Minibinder designs against an Rrf2 family transcriptional regulator

The target is a bacterial Rrf2 family transcriptional regulator, and the binder is a 93-residue minibinder.

Target sequence: MLNGMVNQTTRYALQILGYLARSDASLVPHEQIAREIGIPANYLSKILNQLRKSGIVESRKGWGGGSRLLPDAAGRPLLDIVRVFEGDRPAGIPACIFGLPECGDANPCPLHDQWTIIRDSFQTLLCTTMVGDLKRRTVDASREDLGLGGPGSGS

Starting binder sequence: SKKQKEKNKISLEIFSLVDKFVEVDDDDEEKELIKKLRVAVKKLAKLDPDSERAKITIKLFGEVEKDPVKVWELAYHLSKLYDELKREMEESQ

Modelled complex:
């Protein structure tokens, strides 16, 4: 059994941000976002509100309202999004792969060094990928569940 | 049934508390919401200990007590349940 590297809320948030990034700064109605992502409407509202409080989207109520990326959000690293919904450590990237609380550089488990490389590589991905990078579409991608612009299919 | 309606009511109470929890910025309010959630989840556990819905709710709240950011996983679980509960309550009216 493999847990994902980020929780489902984070996956939805990244999918939402990708969709908004591709919508060219237009306000997108929340019903349209919910349909496109396949996310429950009340849950979408909670995620969008948190993204608004974090300075990543703006939302307008009423007729003709919706949400869009703030102009400076495109330069924010994905790590900022992950921290909003995961806190300091993503659930799928524990400090020790065996779950040993005393594991560390001073008292390493047998896999500590290799796990640290994996953790650091994932951290680097989150730090070097920007919200604006989610705008890019993979040419043949049909996988919505990754939210990071999953690989284009070879087709 | 009256017991099913009571189960649905407590589940909606839990949903409302979680909805407030994801909006809270204040540590003292967060602690009060955890106390209220604990009471509501204990009621659910007594009323409906064997259902998968209740087991998942109880387990996820246990994780929230250890780490409040886990409320987002609980909120996701409840968002799916909320649509089902609203349909059931509307059909019973």

No experimental measurements were used; the structures and the binding effects described here are all computational predictions.

1. The first design changes L to Y at position 12 of the binder, in helix 1, and is compared with the starting binder, which serves as the first baseline. Predicted binding is essentially unchanged, so the baseline stays as it is. L12 has no steady contact with the target, and neither does Y12. The new side chain is larger and carries a polar hydroxyl, but with no target residue within reach, it probably has little to act on.

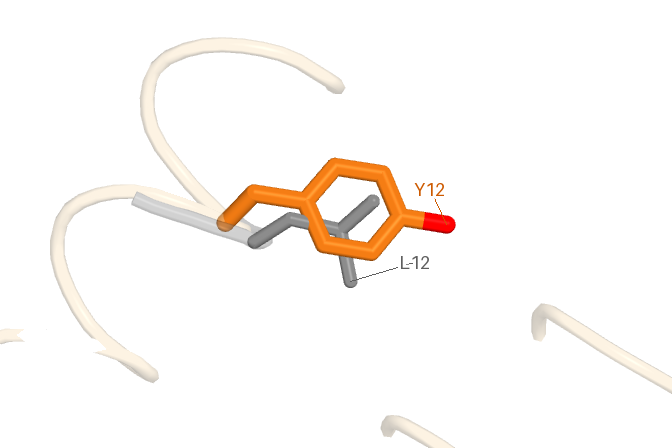
Close-up of L12Y, with the old side chain in gray and the new one in orange; no target residue (blue) is close enough to be drawn. Dashes in these pictures mark polar contacts in a single prediction; the text counts only contacts that most of the models share.

2. Next comes Y to E at position 76, in the binder's helix 4. This design is a poorer predicted binder, and the baseline is kept. In the baseline, Y76 lies against Q8, Y12 and Y43 of the target, two of them aromatic. With E76 the model no longer places the binder reliably, so any replacement contacts can't be read. A likely reason is the loss of the aromatic ring, since glutamate is charged and can't stack its side chain against tyrosines in the same way.

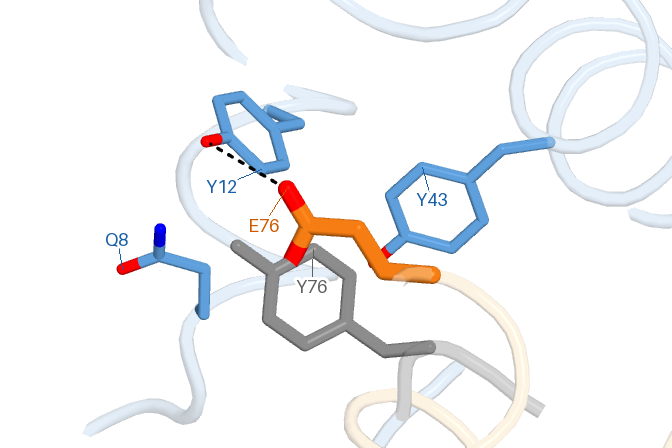
Close-up of Y76E with target residues Q8, Y12 and Y43.

3. Y to W at position 82, also in helix 4, exchanges one large aromatic side chain for another. The calculation sees no real difference, and the baseline carries on unchanged. Y82 only grazes the target's N42, and W82 does the same. The extra size of tryptophan brings no new contact, which probably explains why so little happens: the residue sits at the margin of the interface before and after the change.

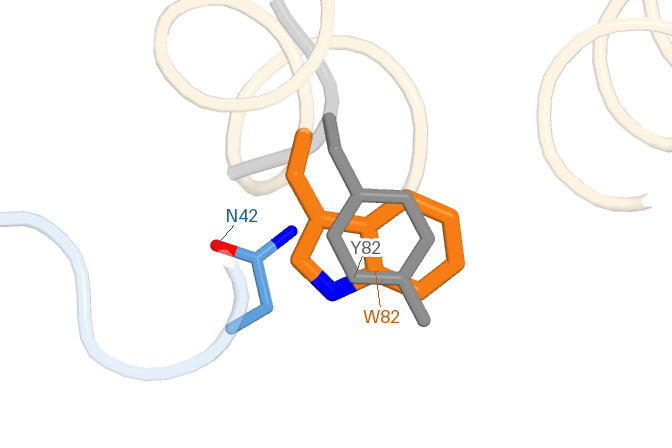
Close-up of Y82W with target residue N42.

4. The change here is S to Q at position 92, close to the binder's C-terminus at the end of helix 4. Predicted binding is stronger, and this design becomes the new baseline. Neither S92 nor Q92 has a steady contact with the target, so the side chain itself doesn't explain the gain. The differences appear elsewhere: the backbone of V22 now hydrogen-bonds to the target's Q50, while Y76 and K80 both come to rest against P40. How a change at position 92 would produce these contacts is not clear from the model.

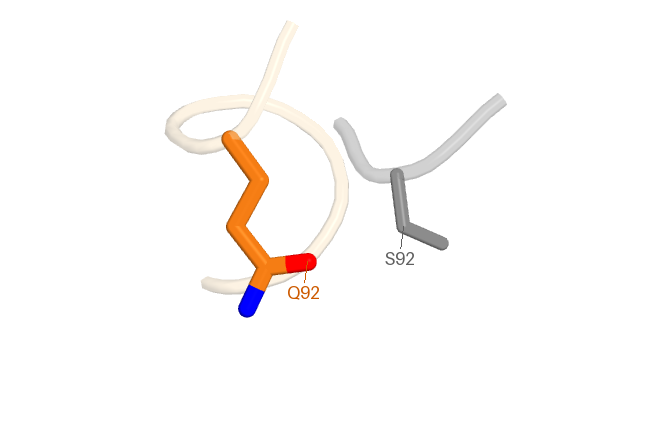
Close-up of S92Q, with the old binder laid onto the new pose; no target residue is close enough to be drawn.

5. L to Y at position 12 returns, this time on the baseline that carries Q92. Now the change is predicted to weaken binding, and it is not kept. Position 12 still has no steady contact of its own, but the surroundings differ. F15 no longer packs against N42, the V22 backbone loses its hydrogen bond to Q50, and Y76 leaves P40. In exchange, V69 reaches F85, and the backbone of W72 hydrogen-bonds to T9 and Y43. The losses may outweigh the gains, though the contacts alone can't prove it. The same change can evidently read differently on a different background.

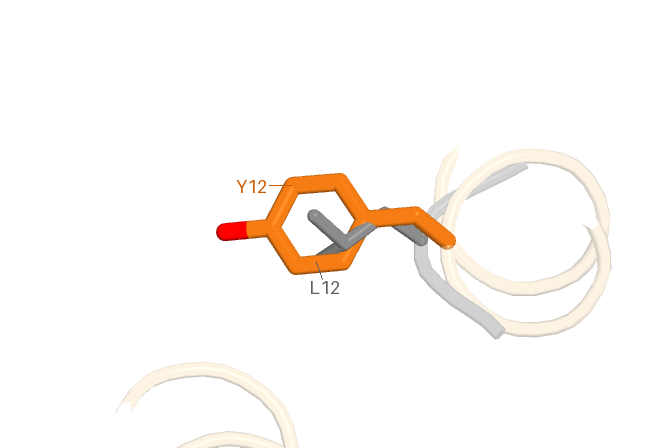
Close-up of L12Y on the Q92 background; no target residue is close enough to be drawn.

6. Two changes are made together: V to E at position 22 in helix 1, and S to W at position 79 in helix 4. Predicted binding is much weaker, and the baseline stays. Beforehand, V22 packs on the target's K46 while its backbone hydrogen-bonds to Q50, and S79 sits against P40 and Y43. Afterwards the model finds no reliable placement for the binder, so the new contacts are unknown. Bulk is one possible cause, as tryptophan is far larger than the serine it replaces, but the pair was tested only together and the blame can't be divided.

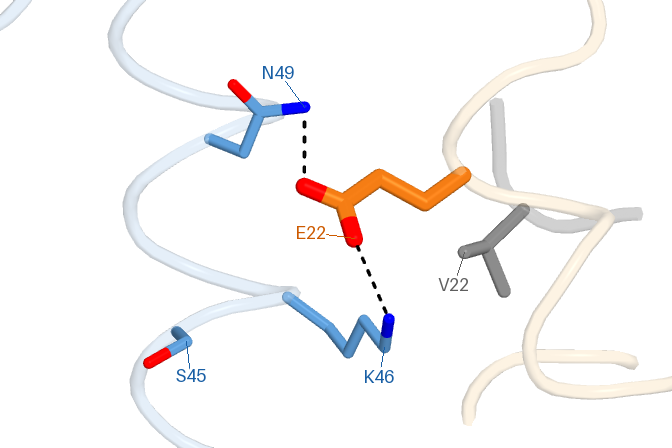
Close-up of V22E with target residues S45, K46 and N49.

7. D to L at position 83, in helix 4, swaps an acidic side chain for a greasy one. The predicted effect is negative, and the baseline is retained. D83 makes only slight contact with P40 and N42 of the target, and L83 makes no steady contact at all. Leucine thus gives up a charge at the edge of the interface without finding a nonpolar surface to cover, which may account for part of the loss. The original contact is so slight that the explanation remains tentative.

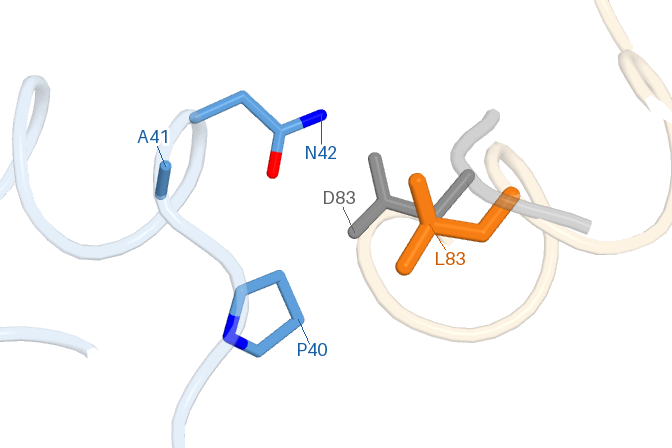
Close-up of D83L with target residues P40, A41 and N42.

8. This design combines V to F at position 69 with A to K at position 75, both in helix 4. It is disfavored by the calculation, and neither change is carried forward. F69 covers more of the target than V69 did, touching F85, E86 and G87 rather than E86 alone. K75, however, rests against the target's K46, where A75 had only brushed Y43 and K46. Two positive charges so close together should repel, a plausible reason for the result. D19 also loses its salt bridge with K46 and F15 its packing on N42, while the backbones of F21 and V24 gain hydrogen bonds to K46 and V22 packs on N42. The two changes remain unseparated.

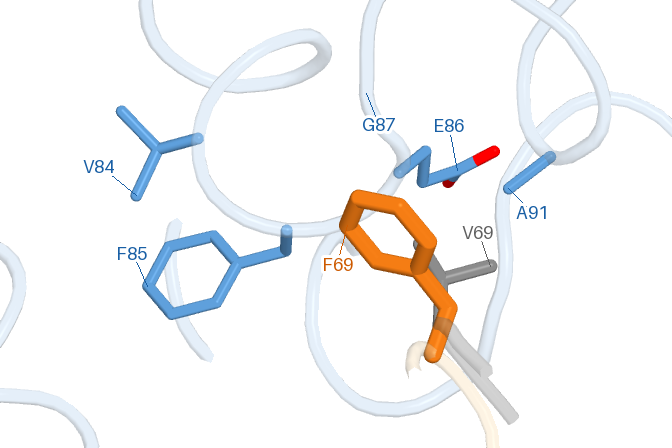
Close-up of V69F with target residues V84, F85, E86, G87 and A91.

9. Here position 69 alone changes, from V to Y. The change is predicted to strengthen binding, and the design becomes the baseline. V69 packs only on the target's E86, whereas Y69 spreads over F85, E86 and G87. The larger aromatic side chain probably helps by covering more of this surface, including the ring of F85. Phenylalanine reached the same three residues in the previous design, but it came with K75, so the two aromatics can't be compared fairly.

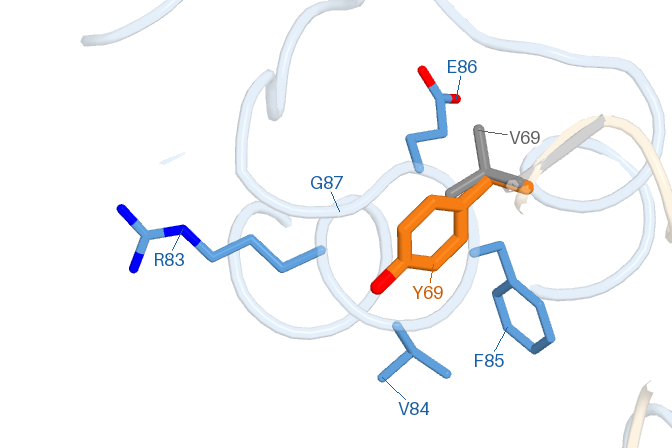
Close-up of V69Y with target residues R83, V84, F85, E86 and G87.

10. Two changes arrive together: K to S at position 59 in helix 3, and W to D at position 72 in helix 4. Predicted binding is stronger, and both are carried into the new baseline. Position 59 has no steady target contact before or after. W72 had packed on T9, K46, I47, Q50 and F85; D72 keeps only T9. The binder also shifts on the target. F15 leaves N42, and D19 loses its packing and salt bridge with K46, but V18 now packs on N42, and F21 both packs on K46 and hydrogen-bonds to it through its backbone. The new arrangement may compensate for the lost tryptophan contacts, though neither change can be credited separately.

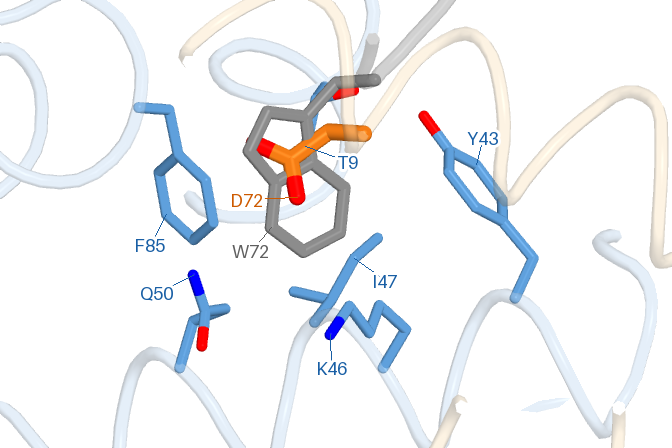
Close-up of W72D with target residues T9, Y43, K46, I47, Q50 and F85.

11. E to K at position 52, in helix 3, reverses the charge of a side chain. Even so, the calculation rates the design level with the baseline, which is left alone. Neither E52 nor K52 has a steady contact with the target. A charge reversal can matter a great deal beside a charged partner, but this position appears to be too far from the interface for that to apply.

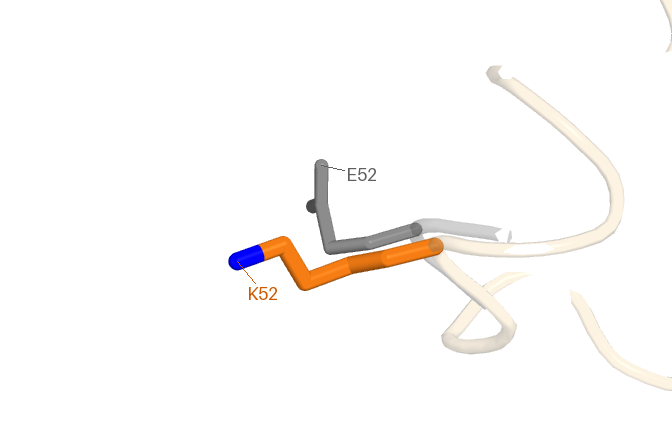
Close-up of E52K; no target residue is close enough to be drawn.

12. A to L at position 75 and S to E at position 79 are tried together in helix 4. The design is a much poorer predicted binder, and the baseline holds. In that baseline, A75 packs on the target's K46, while S79 packs on P40, N42 and Y43 and its side chain hydrogen-bonds to the backbone of Y43. With both changes the model has no dependable placement for the binder. Both new side chains are larger than the old ones, so crowding is a reasonable suspicion, but the design doesn't show which change does more harm.

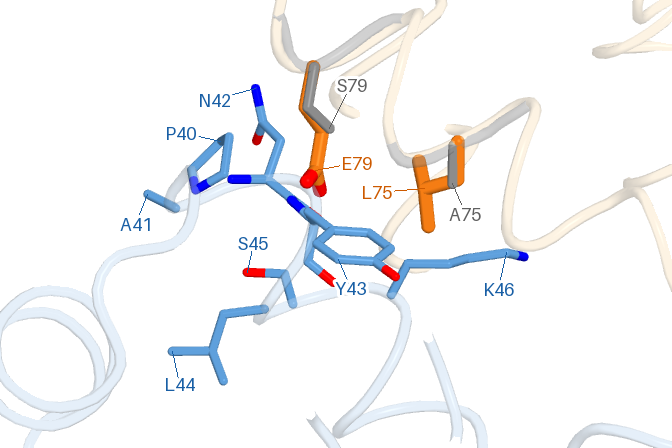
Close-up of S79E and A75L, with the variant laid onto the earlier design's pose, and target residues P40, A41, N42, Y43, L44, S45 and K46.

13. At position 73 in helix 4, E becomes D, which keeps the negative charge but shortens the side chain. Predicted binding doesn't move noticeably, and the baseline is unchanged. E73 makes only a glancing contact with the target's T9, and D73 makes no steady contact. The shorter reach probably explains the missing touch, and a contact that slight seems to have contributed little.

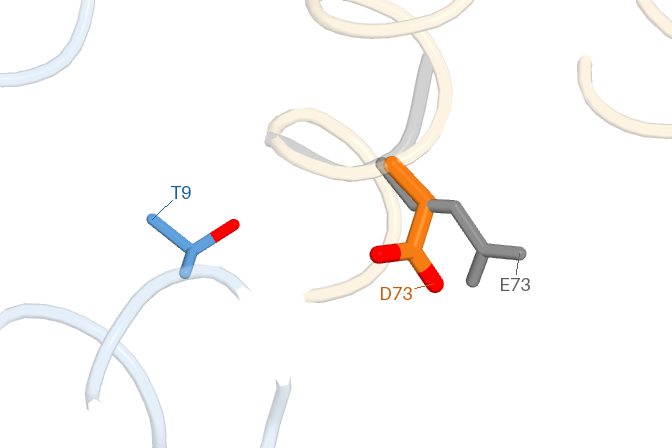
Close-up of E73D with target residue T9.

14. K to R at position 35, in helix 2, replaces one positively charged side chain with another. The design comes out on a par with the baseline, which continues as before. Neither K35 nor R35 has a steady contact with the target. Arginine can form more hydrogen bonds than lysine, but with no target partner nearby that capacity likely goes unused.

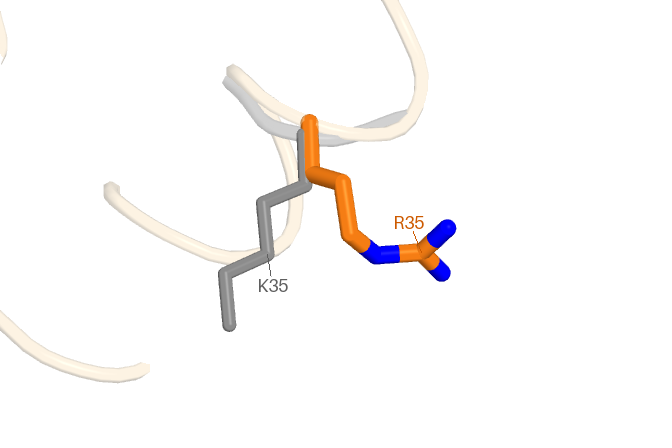
Close-up of K35R; no target residue is close enough to be drawn.

15. E to Q at position 30, in helix 2, removes a negative charge while keeping nearly the same size and shape. Predicted binding is weaker, and the baseline keeps its glutamate. E30 forms a salt bridge with the target's K46; Q30 still reaches K46, but only through a hydrogen bond. The backbone hydrogen bond from F21 to K46 disappears as well. Because the two side chains are so alike in size, the lost charge is the likeliest reason for the drop.

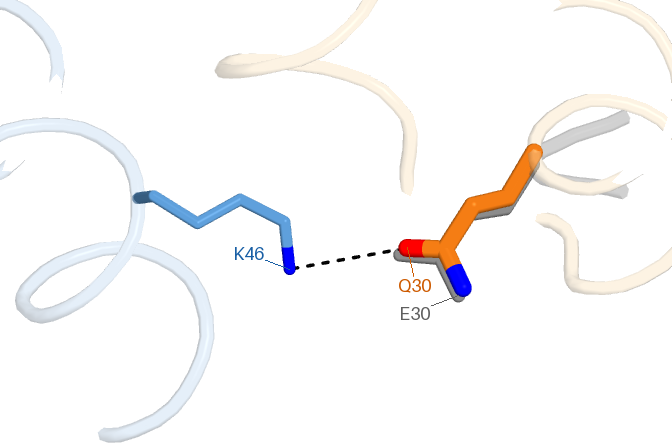
Close-up of E30Q with target residue K46.

16. Position 76 in helix 4 is changed again, now from Y to I. The predicted effect is strongly negative, and the baseline stays. Y76 packs on the target's Y43 in this baseline. With I76 the model can't settle on a placement, so no new contacts can be described. Isoleucine is nonpolar but has no ring, and like glutamate in the earlier design it can't replace tyrosine's aromatic packing. That shared lack may explain why both replacements fare badly.

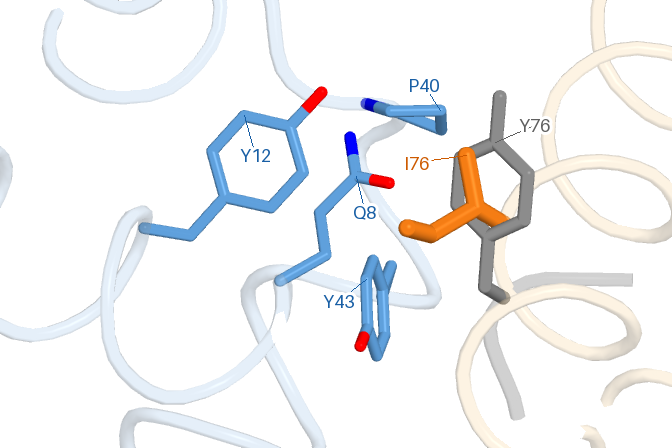
Close-up of Y76I with target residues Q8, Y12, P40 and Y43.

17. D to L at position 27 in helix 2 is paired with Y to N at position 82 in helix 4. Predicted binding falls sharply, and the baseline is kept. D27 forms a salt bridge with the target's K53, while L27 has no steady contact. The backbone of D25 also loses its hydrogen bond to K53. N82, by contrast, gains a hydrogen bond to N42, which Y82 had only grazed. Loss of the negative charge opposite K53 is a likely contributor, but the pairing prevents a firm assignment.

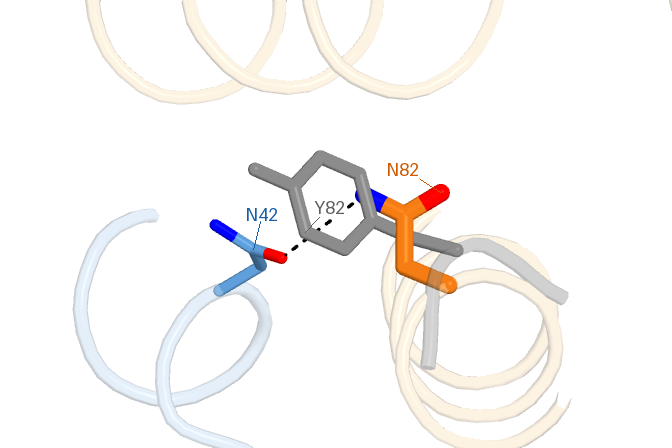
Close-up of Y82N with target residue N42.

18. V to N at position 22 in helix 1 is combined with A to V at position 75 in helix 4. The design is strongly disfavored by the calculation, and the baseline remains. V22 packs on N42, S45 and K46 of the target, and A75 packs on K46. Once both are changed, the binder's placement is no longer reliable. Asparagine is polar where valine is nonpolar, which may cost useful packing, but the larger side chain at position 75 could be equally responsible.

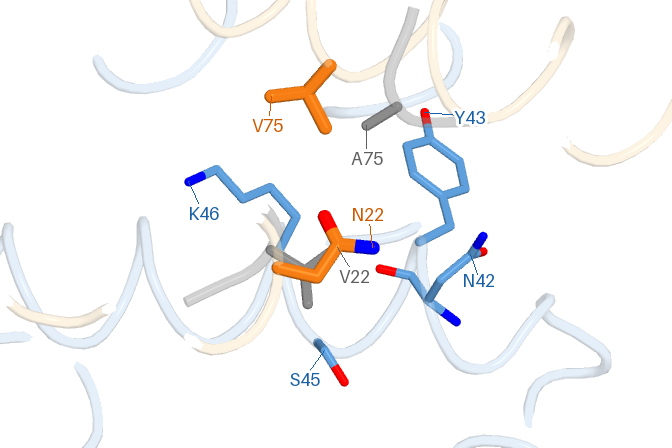
Close-up of V22N and A75V with target residues N42, Y43, S45 and K46.

The best design overall is therefore the baseline reached with design 10. It differs from the start by S92Q, V69Y, K59S and W72D, and its predicted binding is much stronger than that of the starting binder.

Best binder sequence: SKKQKEKNKISLEIFSLVDKFVEVDDDDEEKELIKKLRVAVKKLAKLDPDSERAKITISLFGEVEKDPYKVDELAYHLSKLYDELKREMEEQQ

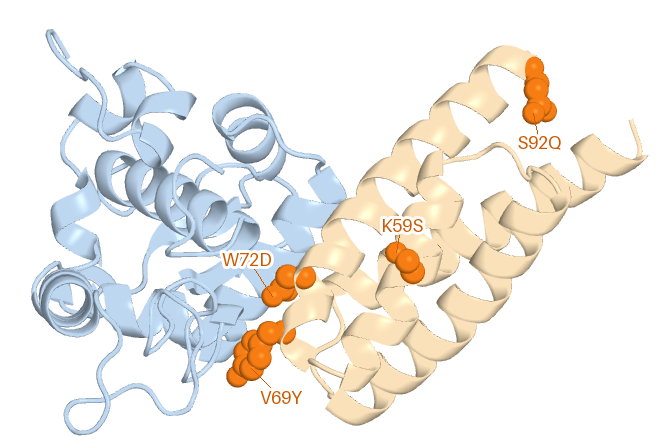
The whole final complex, with the target in pale blue, the binder in pale orange and the side chains that differ from the start shown as orange spheres.

What the predictions favor for this target is a binder that lays helices 1 and 4 across the stretch from P40 to K53, with acidic residues facing the lysines. Position 76 calls for an aromatic side chain against Y43: tyrosine is preferred to both glutamate and isoleucine. At position 69, tyrosine beats valine by covering F85, E86 and G87; phenylalanine remains unresolved because it was tested only alongside K75.

Negative charge is favored at position 30, opposite K46, and probably at position 27, opposite K53, although the test at 27 also altered position 82. Keeping D83 is favored too, for reasons the contacts only partly show.

Small side chains look best at positions 75 and 79, and a nonpolar one at position 22. Every departure there did poorly, but always in combination, so these remain cautious lessons. A lysine at 75 carries the added risk of facing K46.

Tryptophan at position 72 is not essential, since aspartate was accepted together with S59 and a shifted pose. Positions 35 and 52, which lie away from the target, tolerated the changes tried, and so did the marginal position 73. Position 12 was neutral on one background and unfavorable on another, so even a residue without contacts deserves a fresh check when the baseline changes.